The target was a DUF1508 domain-containing protein from Betaproteobacteria, possibly a single domain of it: MSASFQLKKSVDGQFYFSLRAADGLSVLRSETYTTLASARNGIESVRKNAGTESRYAFEKSANGKSYFNLKAANGQIIGSSPLYADPNGAKQAADTVRHHAATAPVHDA

Its binding site spanned β-strands and adjoining loops, mixing charged and hydrophobic side chains. The starting design was a 78-residue minibinder: DRDRERFRVTVRDLESGETHTATVRGNGYGTRPFAEADEWLYVSVVYERGRFRATARVVDDDDEEIERRLRVTLRRLR

Folding the sequences together gives this model.
């Protein structure tokens, strides 16, 4: 099983997507979009930015867990990883995005 | 319209005491990691009745709400 984007509808009727790794676990959840078209453009933004190391901002949560934000060129956050117990988990999730986002298919939910 | 009003939304988890922040545009939405894997802080700022109001909730990966006691505050940026 390969990595894939999952295009989803939120409880408020808005749109978002996640990138799911080959093991089925999500490694990135997008910001929320008001239209389906904007969410699809967000996926393309992930594809365009995933290969650029400077677009990954590695962060710590308030309780010390590790995650990253993926940013567009203008500094806006495209999406965030889940929280991981240690930095290696966040780094592995970023590697998944870096290596697979450009070619991952989009599945509508 | 490239710049809408921007807000800092501060969300305090009243059970853990942890504080989370998000930057959200007016009439916009934001999602951030919350406290555990598969927990997401979903925030919105809407304009109604002449003022902006912020709301927040915690959701899982399927966007199902997880009950949390949250205090939400809103601050305009710029």
């Amino acid at each position: 099983m390969s990595a894939s984007f999952q295009l989803k509808k939120s409880v408020d009727g808005q749109f978002y997507f996640s990138l799911r790794a080959a093991d089925g676990l999500s490694v990135l959840r997008s910001e929320t979009y008001t239209t389906l078209a904007s969410a699809r453009n967000g996926i393309e933004s992930v594809r365009k930015n995933a290969g650029t190391e400077s677009r990954y901002a590695f962060e710590k949560s308030a309780n010390g867990k590790s995650y990253f934000n993926l940013k567009a060129a203008n500094g806006q956050i495209i999406g965030s990883s889940p929280l991981y117990a240690d930095p290696n988990g966040a780094k592995q999730a970023a590697d998944t995005v870096r290596h697979h986002a450009a070619t991952a298919p989009v599945h509508d939910a | 319209d490239r710049d809408r009003e921007r807000f800092r939304v501060t969300v305090r988890d009243l059970e853990s005491g942890e504080t989370h922040t998000a930057t959200v545009r007016g009439n916009g939405y934001g999602t951030r990691p919350f406290a555990e894997a598969d927990e997401w802080l979903y925030v919105s700022v809407v304009y109604e009745r002449g003022r902006f109001r912020a709301t927040a909730r915690v959701v899982d990966d399927d966007d199902e709400e997880i009950e949390r006691r949250l205090r939400v505050t809103l601050r305009r940026l710029r």

All structures and binding effects described here were computed, not measured.

Round 1 introduced G30V in the binder's third strand, where Gly30 grazed target Glu31. The variant was predicted to bind far more tightly and became the running best. Valine made equally little contact, so the gain may instead have reflected its preference for a β-strand.

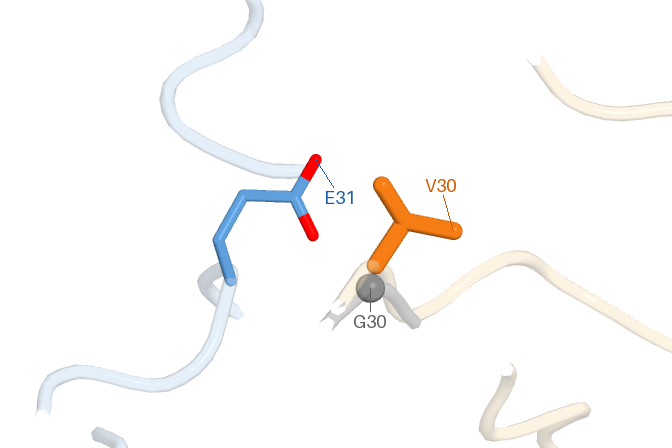
G30V beside target Glu31, with the old side chain gray, the new one orange and target residues blue. Dashes in these pictures mark polar contacts in a single prediction; the description keeps to bonds found in a majority of the models.

Round 2, V30G/T31P, removed that valine and replaced binder Thr31, whose backbone hydrogen-bonded to target Glu31. The pair was predicted to weaken binding greatly, and no reliable pose emerged. Proline lacks an amide hydrogen and may have disrupted strand pairing, compounding the reversion.

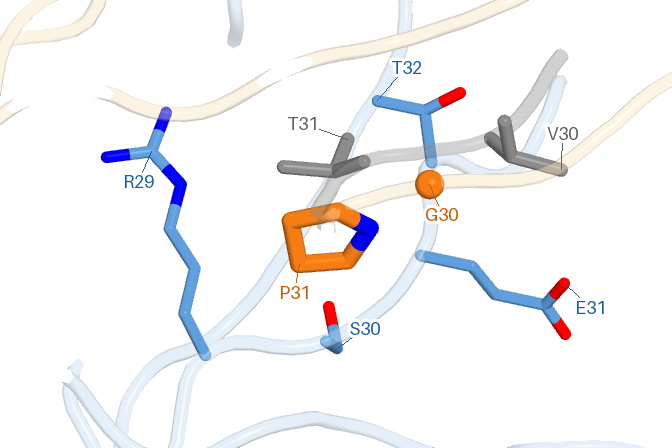
V30G/T31P with target Arg29, Ser30, Glu31 and Thr32.

In round 3, A35E changed a binder loop alanine whose backbone bonded to target Asn63 and Lys65. The design was predicted to bind worse. Only the Lys65 bond remained, and the loop perhaps accommodated a longer side chain poorly.

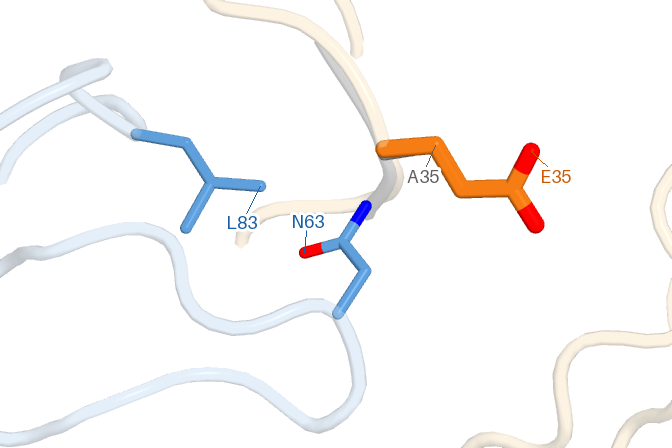
A35E near target Asn63 and Leu83.

Round 4 tested W40A/R57P. Binder Trp40 had rested against target Arg29, Ser80, Ser81 and Pro82, while binder Arg57 formed a salt bridge with target Asp12. This variant was predicted to bind far more weakly and could not be placed confidently. Lost aromatic packing, lost charge pairing or a proline-distorted strand could each have contributed.

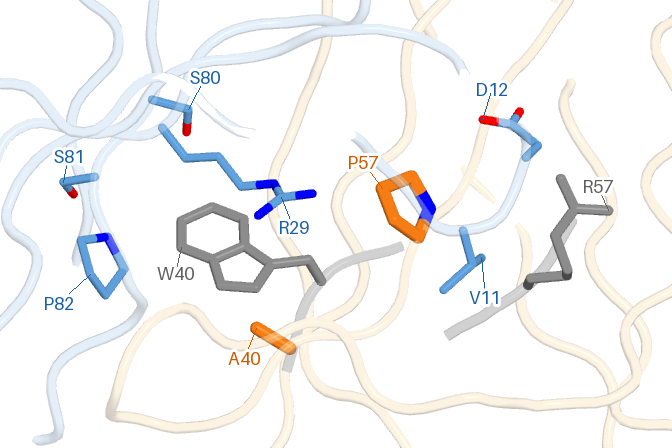
W40A/R57P with target Asp12, Arg29 and Ser80 to Pro82.

Round 5 changed only the arginine paired with target Asp12, through R57D. It was predicted to weaken binding sharply. No dependable pose was obtained, plausibly because two carboxylates now repelled each other.

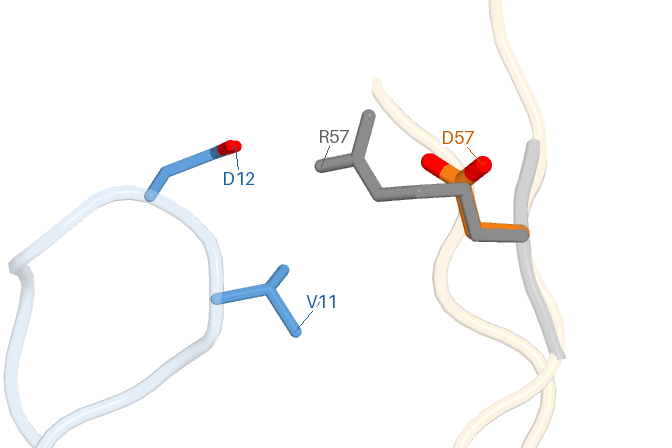
R57D laid onto the earlier design's pose, beside target Val11 and Asp12.

Round 6 made H20M in the binder's second strand, where histidine had only brushed target Ala62. The variant was predicted to bind better and was carried forward. Met20 packed against target Tyr67, whose ring probably suited a flexible, nonpolar neighbor. Binder Ser16 and Glu18 also gained hydrogen bonds to the target's Ser61–Asn63 segment, although some contacts elsewhere lapsed.

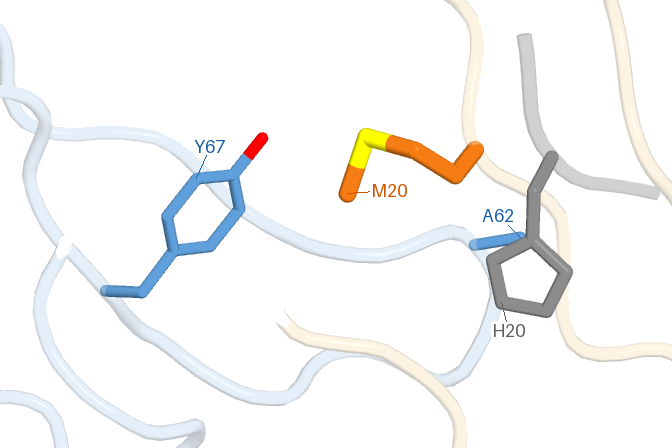
H20M with target Ala62 and Tyr67.

In round 7, Y42R replaced a fourth-strand tyrosine that hydrogen-bonded to target Arg29 and lay against target Thr32. Predicted binding was essentially unchanged, and tyrosine was retained. The arginine formed a salt bridge with target Asp12 but approached the positive target Arg29, so attraction and repulsion may have cancelled.

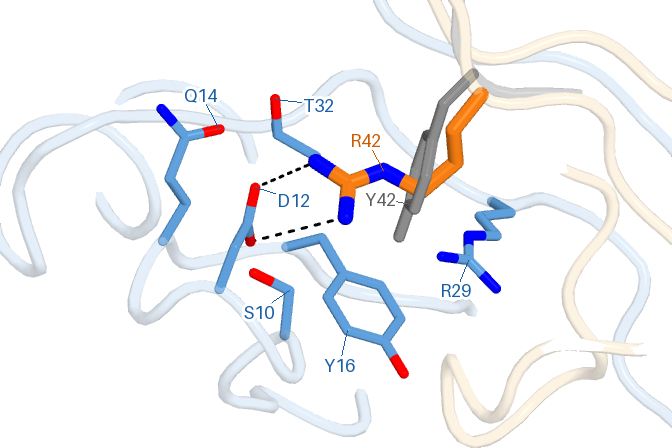
Y42R among target Asp12, Arg29 and Thr32.

Round 8 applied A35E to the Met20 design, in which binder Ala35 had a backbone bond to target Lys65. The result was predicted to bind much worse. Glu35 bonded through its backbone to both target Asn63 and Lys65, but binder Ser16 and Glu18 lost their bonds to that region, suggesting that added bulk disturbed neighboring contacts.

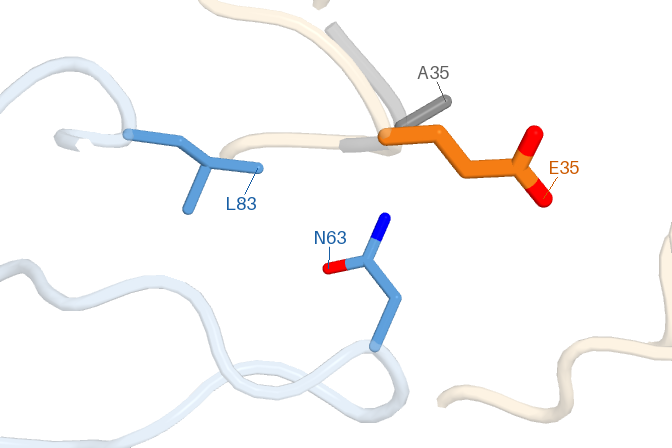
A35E alongside target Asn63 and Leu83.

Round 9, A37L/W40H, altered a binder loop alanine that skimmed target Pro82 and Leu83, together with the tryptophan spanning target Arg29 and Ser80 to Pro82. The combination was predicted to weaken binding greatly. Leu37 reached target Pro82 and Tyr84, whereas His40 contacted only target Arg29. The smaller ring's reduced coverage was a likely cause, though neither mutation was tested alone.

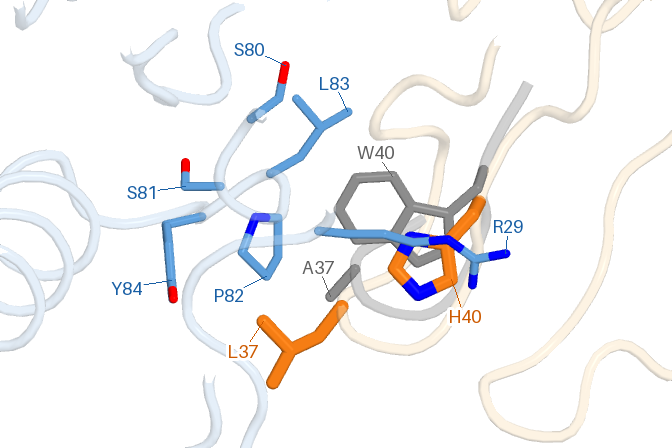
A37L/W40H with target Arg29 and Ser80 to Tyr84.

Round 10 introduced G17K/P33M. Binder Gly17 had lightly touched target Ala62 and Asn63, and binder Pro33 had nestled among target Tyr67, Ser80, Pro82 and Leu83. The variant was predicted to bind far more weakly, with no trustworthy pose. Methionine may have fitted that patch less well than the compact proline, but the lysine could also have mattered.

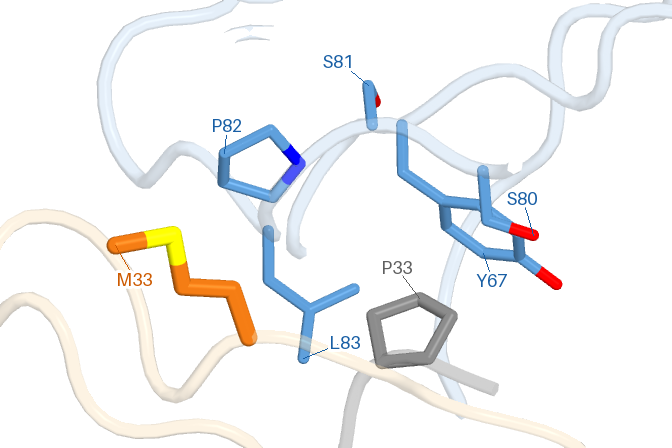
P33M amid target Tyr67 and Ser80 to Leu83.

In round 11, A35M again replaced the alanine bonded to target Lys65. It was predicted to weaken binding considerably. Met35 engaged target Asn63 instead, and the bonds from binder Ser16 and Glu18 disappeared. Since both a charged and a nonpolar replacement fared poorly, size seemed the likelier constraint.

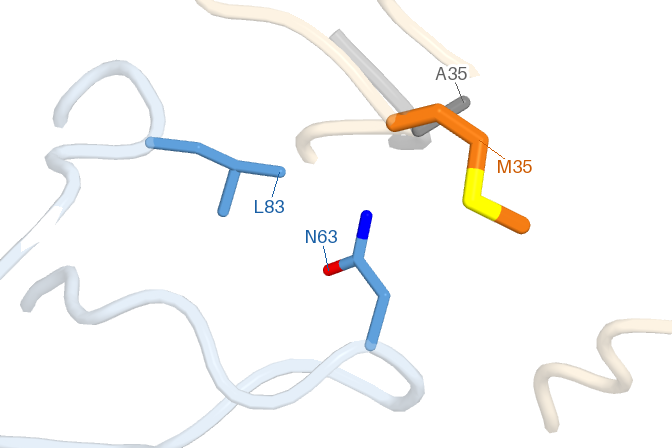
A35M near target Asn63 and Leu83.

Round 12 tested Y29R/V46R. Binder Tyr29 had leaned on target Thr32, while binder Val46 had no persistent partner. This design was predicted to bind more tightly and became the running best. The binder's new Arg29 kept the packing, formed a salt bridge with target Asp12 and hydrogen-bonded to target Gln14 and Thr32. Second-strand contacts also rearranged, pairing binder Glu18 with target Lys65. Arg46 made no lasting contact, which suggested a larger role for position 29 without isolating it.

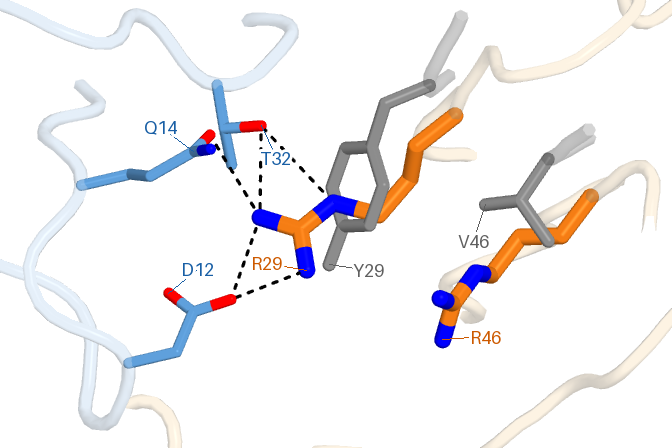
Y29R/V46R with target Asp12, Gln14 and Thr32.

Round 13 made P33F/D63N. Binder Pro33 had sat against target Tyr67 and Ser81 to Leu83. Binder Asp63 had touched target Ser10 and Tyr16, bonded to the backbone of target Val11 and paired with target Arg29. The variant was predicted to bind far worse, and its placement was uncertain. Crowding by phenylalanine and loss of the negative charge were both plausible causes.

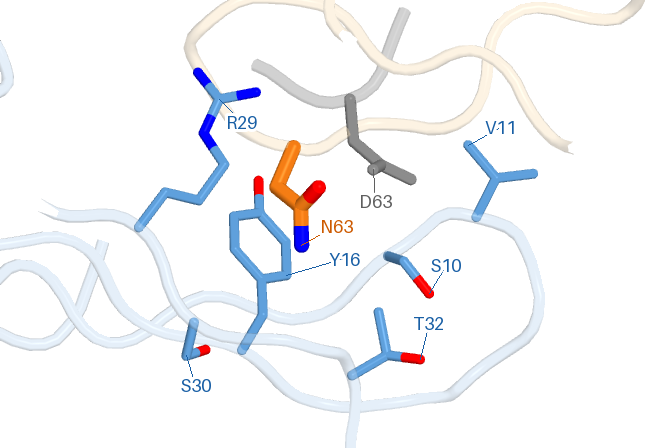
D63N with target Ser10, Val11, Tyr16 and Arg29.

In round 14, R32F replaced a third-strand arginine that formed a salt bridge with target Glu31 and lay against target Ile77. The mutation was predicted to weaken binding sharply. Phenylalanine found no stable contact, suggesting that the position needed arginine's reach and charge.

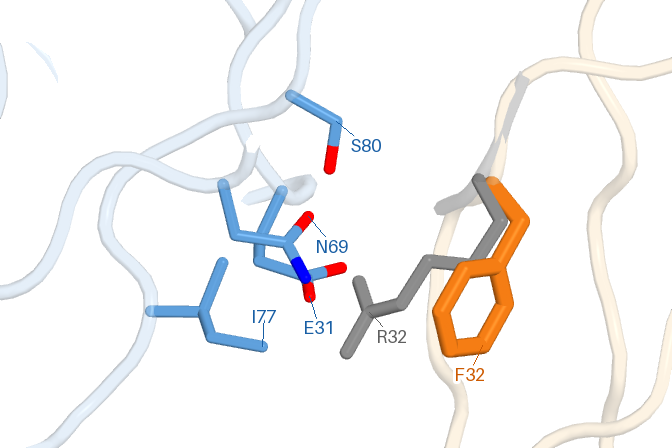
R32F near target Glu31, Asn69, Ile77 and Ser80.

Round 15, M20H/T31V, changed the methionine now touching target Tyr67 and Leu83 and the threonine that contacted target Arg29 and bonded to target Glu31. The design was predicted to bind more weakly. His20 merely grazed target Ala62, and Val31 packed against Glu31 without the backbone bond. Undoing round 6 probably contributed, leaving valine's share unclear.

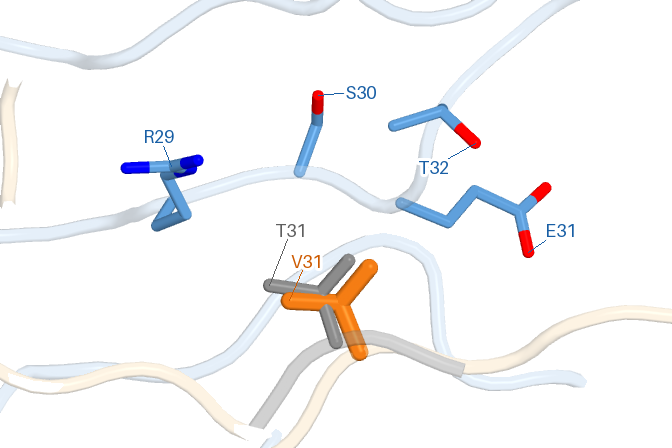
T31V beside target Arg29 to Thr32.

Round 16 introduced R32L/D63W at the binder residues paired with target Glu31 and Arg29, respectively. The variant was predicted to bind much worse and yielded no convincing pose. Neither hydrophobic replacement could form a salt bridge, a likely reason for their joint effect.

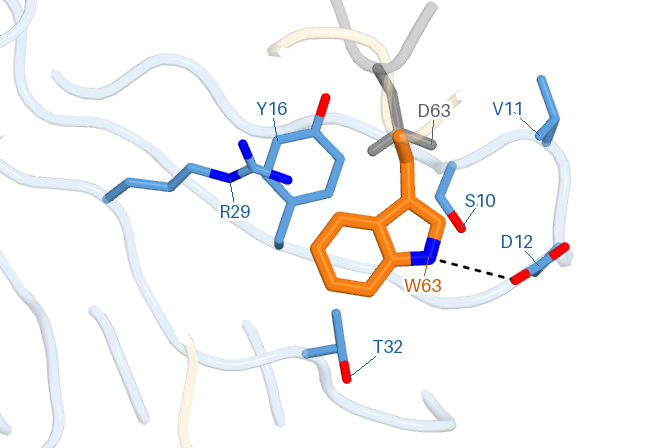
D63W among target Ser10, Val11, Tyr16 and Arg29.

Round 17 tested E18D/R32P, where binder Glu18 had paired with target Lys65 and binder Arg32 with target Glu31. Together the mutations were predicted to weaken binding greatly. Asp18 scarcely reached target Asn63, Pro32 only brushed target Ser80, and binder Arg57 lost its salt bridge too. Shorter side chains and a distorted strand may both have contributed.

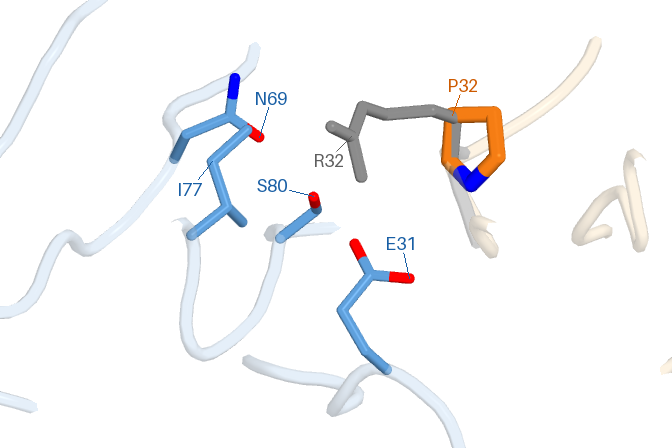
R32P with target Glu31, Asn69, Ile77 and Ser80.

In round 18, A37S changed the loop alanine at the fringe of target Pro82 and Leu83. The variant was predicted to bind about equally well and was not adopted. Binder Arg32 lost contact with target Ile77, but serine stayed as peripheral as alanine, which probably explained the tolerance.

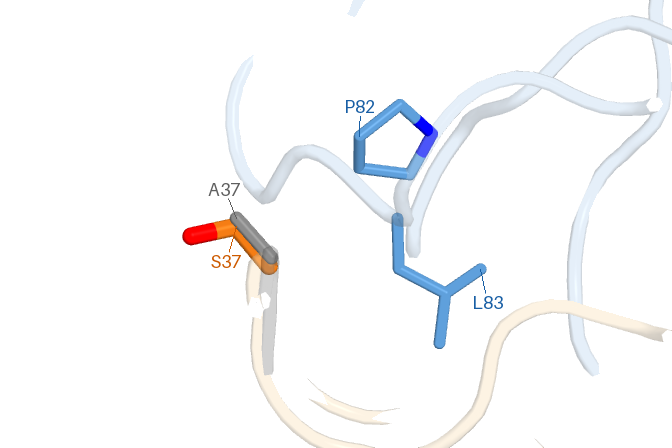
A37S beside target Pro82 and Leu83.

The best design overall came from round 12, carried H20M/Y29R/G30V/V46R and was predicted to bind far more tightly than the start, with a confidently modelled interface: DRDRERFRVTVRDLESGETMTATVRGNGRVTRPFAEADEWLYVSVRYERGRFRATARVVDDDDEEIERRLRVTLRRLR

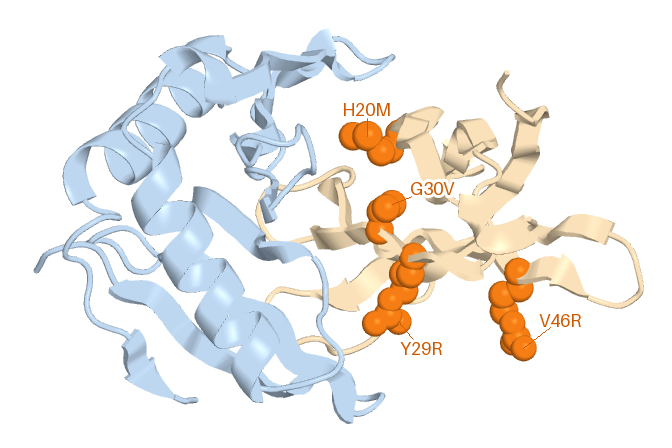
The final complex, with the target pale blue, the binder pale orange and side chains differing from the start as orange spheres.

The predictions favored a binder that combined close packing with complementary charges. Packing came from methionine at binder position 20, proline at 33 and tryptophan at 40, which together covered target Tyr67 and Ser80 to Leu83. Binder arginines at 29 and 57 met target Asp12, and another at 32 met target Glu31, while binder Glu18 and Asp63 paired with target Lys65 and Arg29. Single mutations supported Met20, Arg32 and Arg57 most directly; the others were changed only in pairs.

The predictions also favored valine over glycine at binder position 30, beside the backbone bond from Thr31, and a small alanine at 35. They argued against longer side chains at 35, an acid at 57 and phenylalanine at 32 and, less directly, against new prolines in the contacting strands or a smaller residue at 40.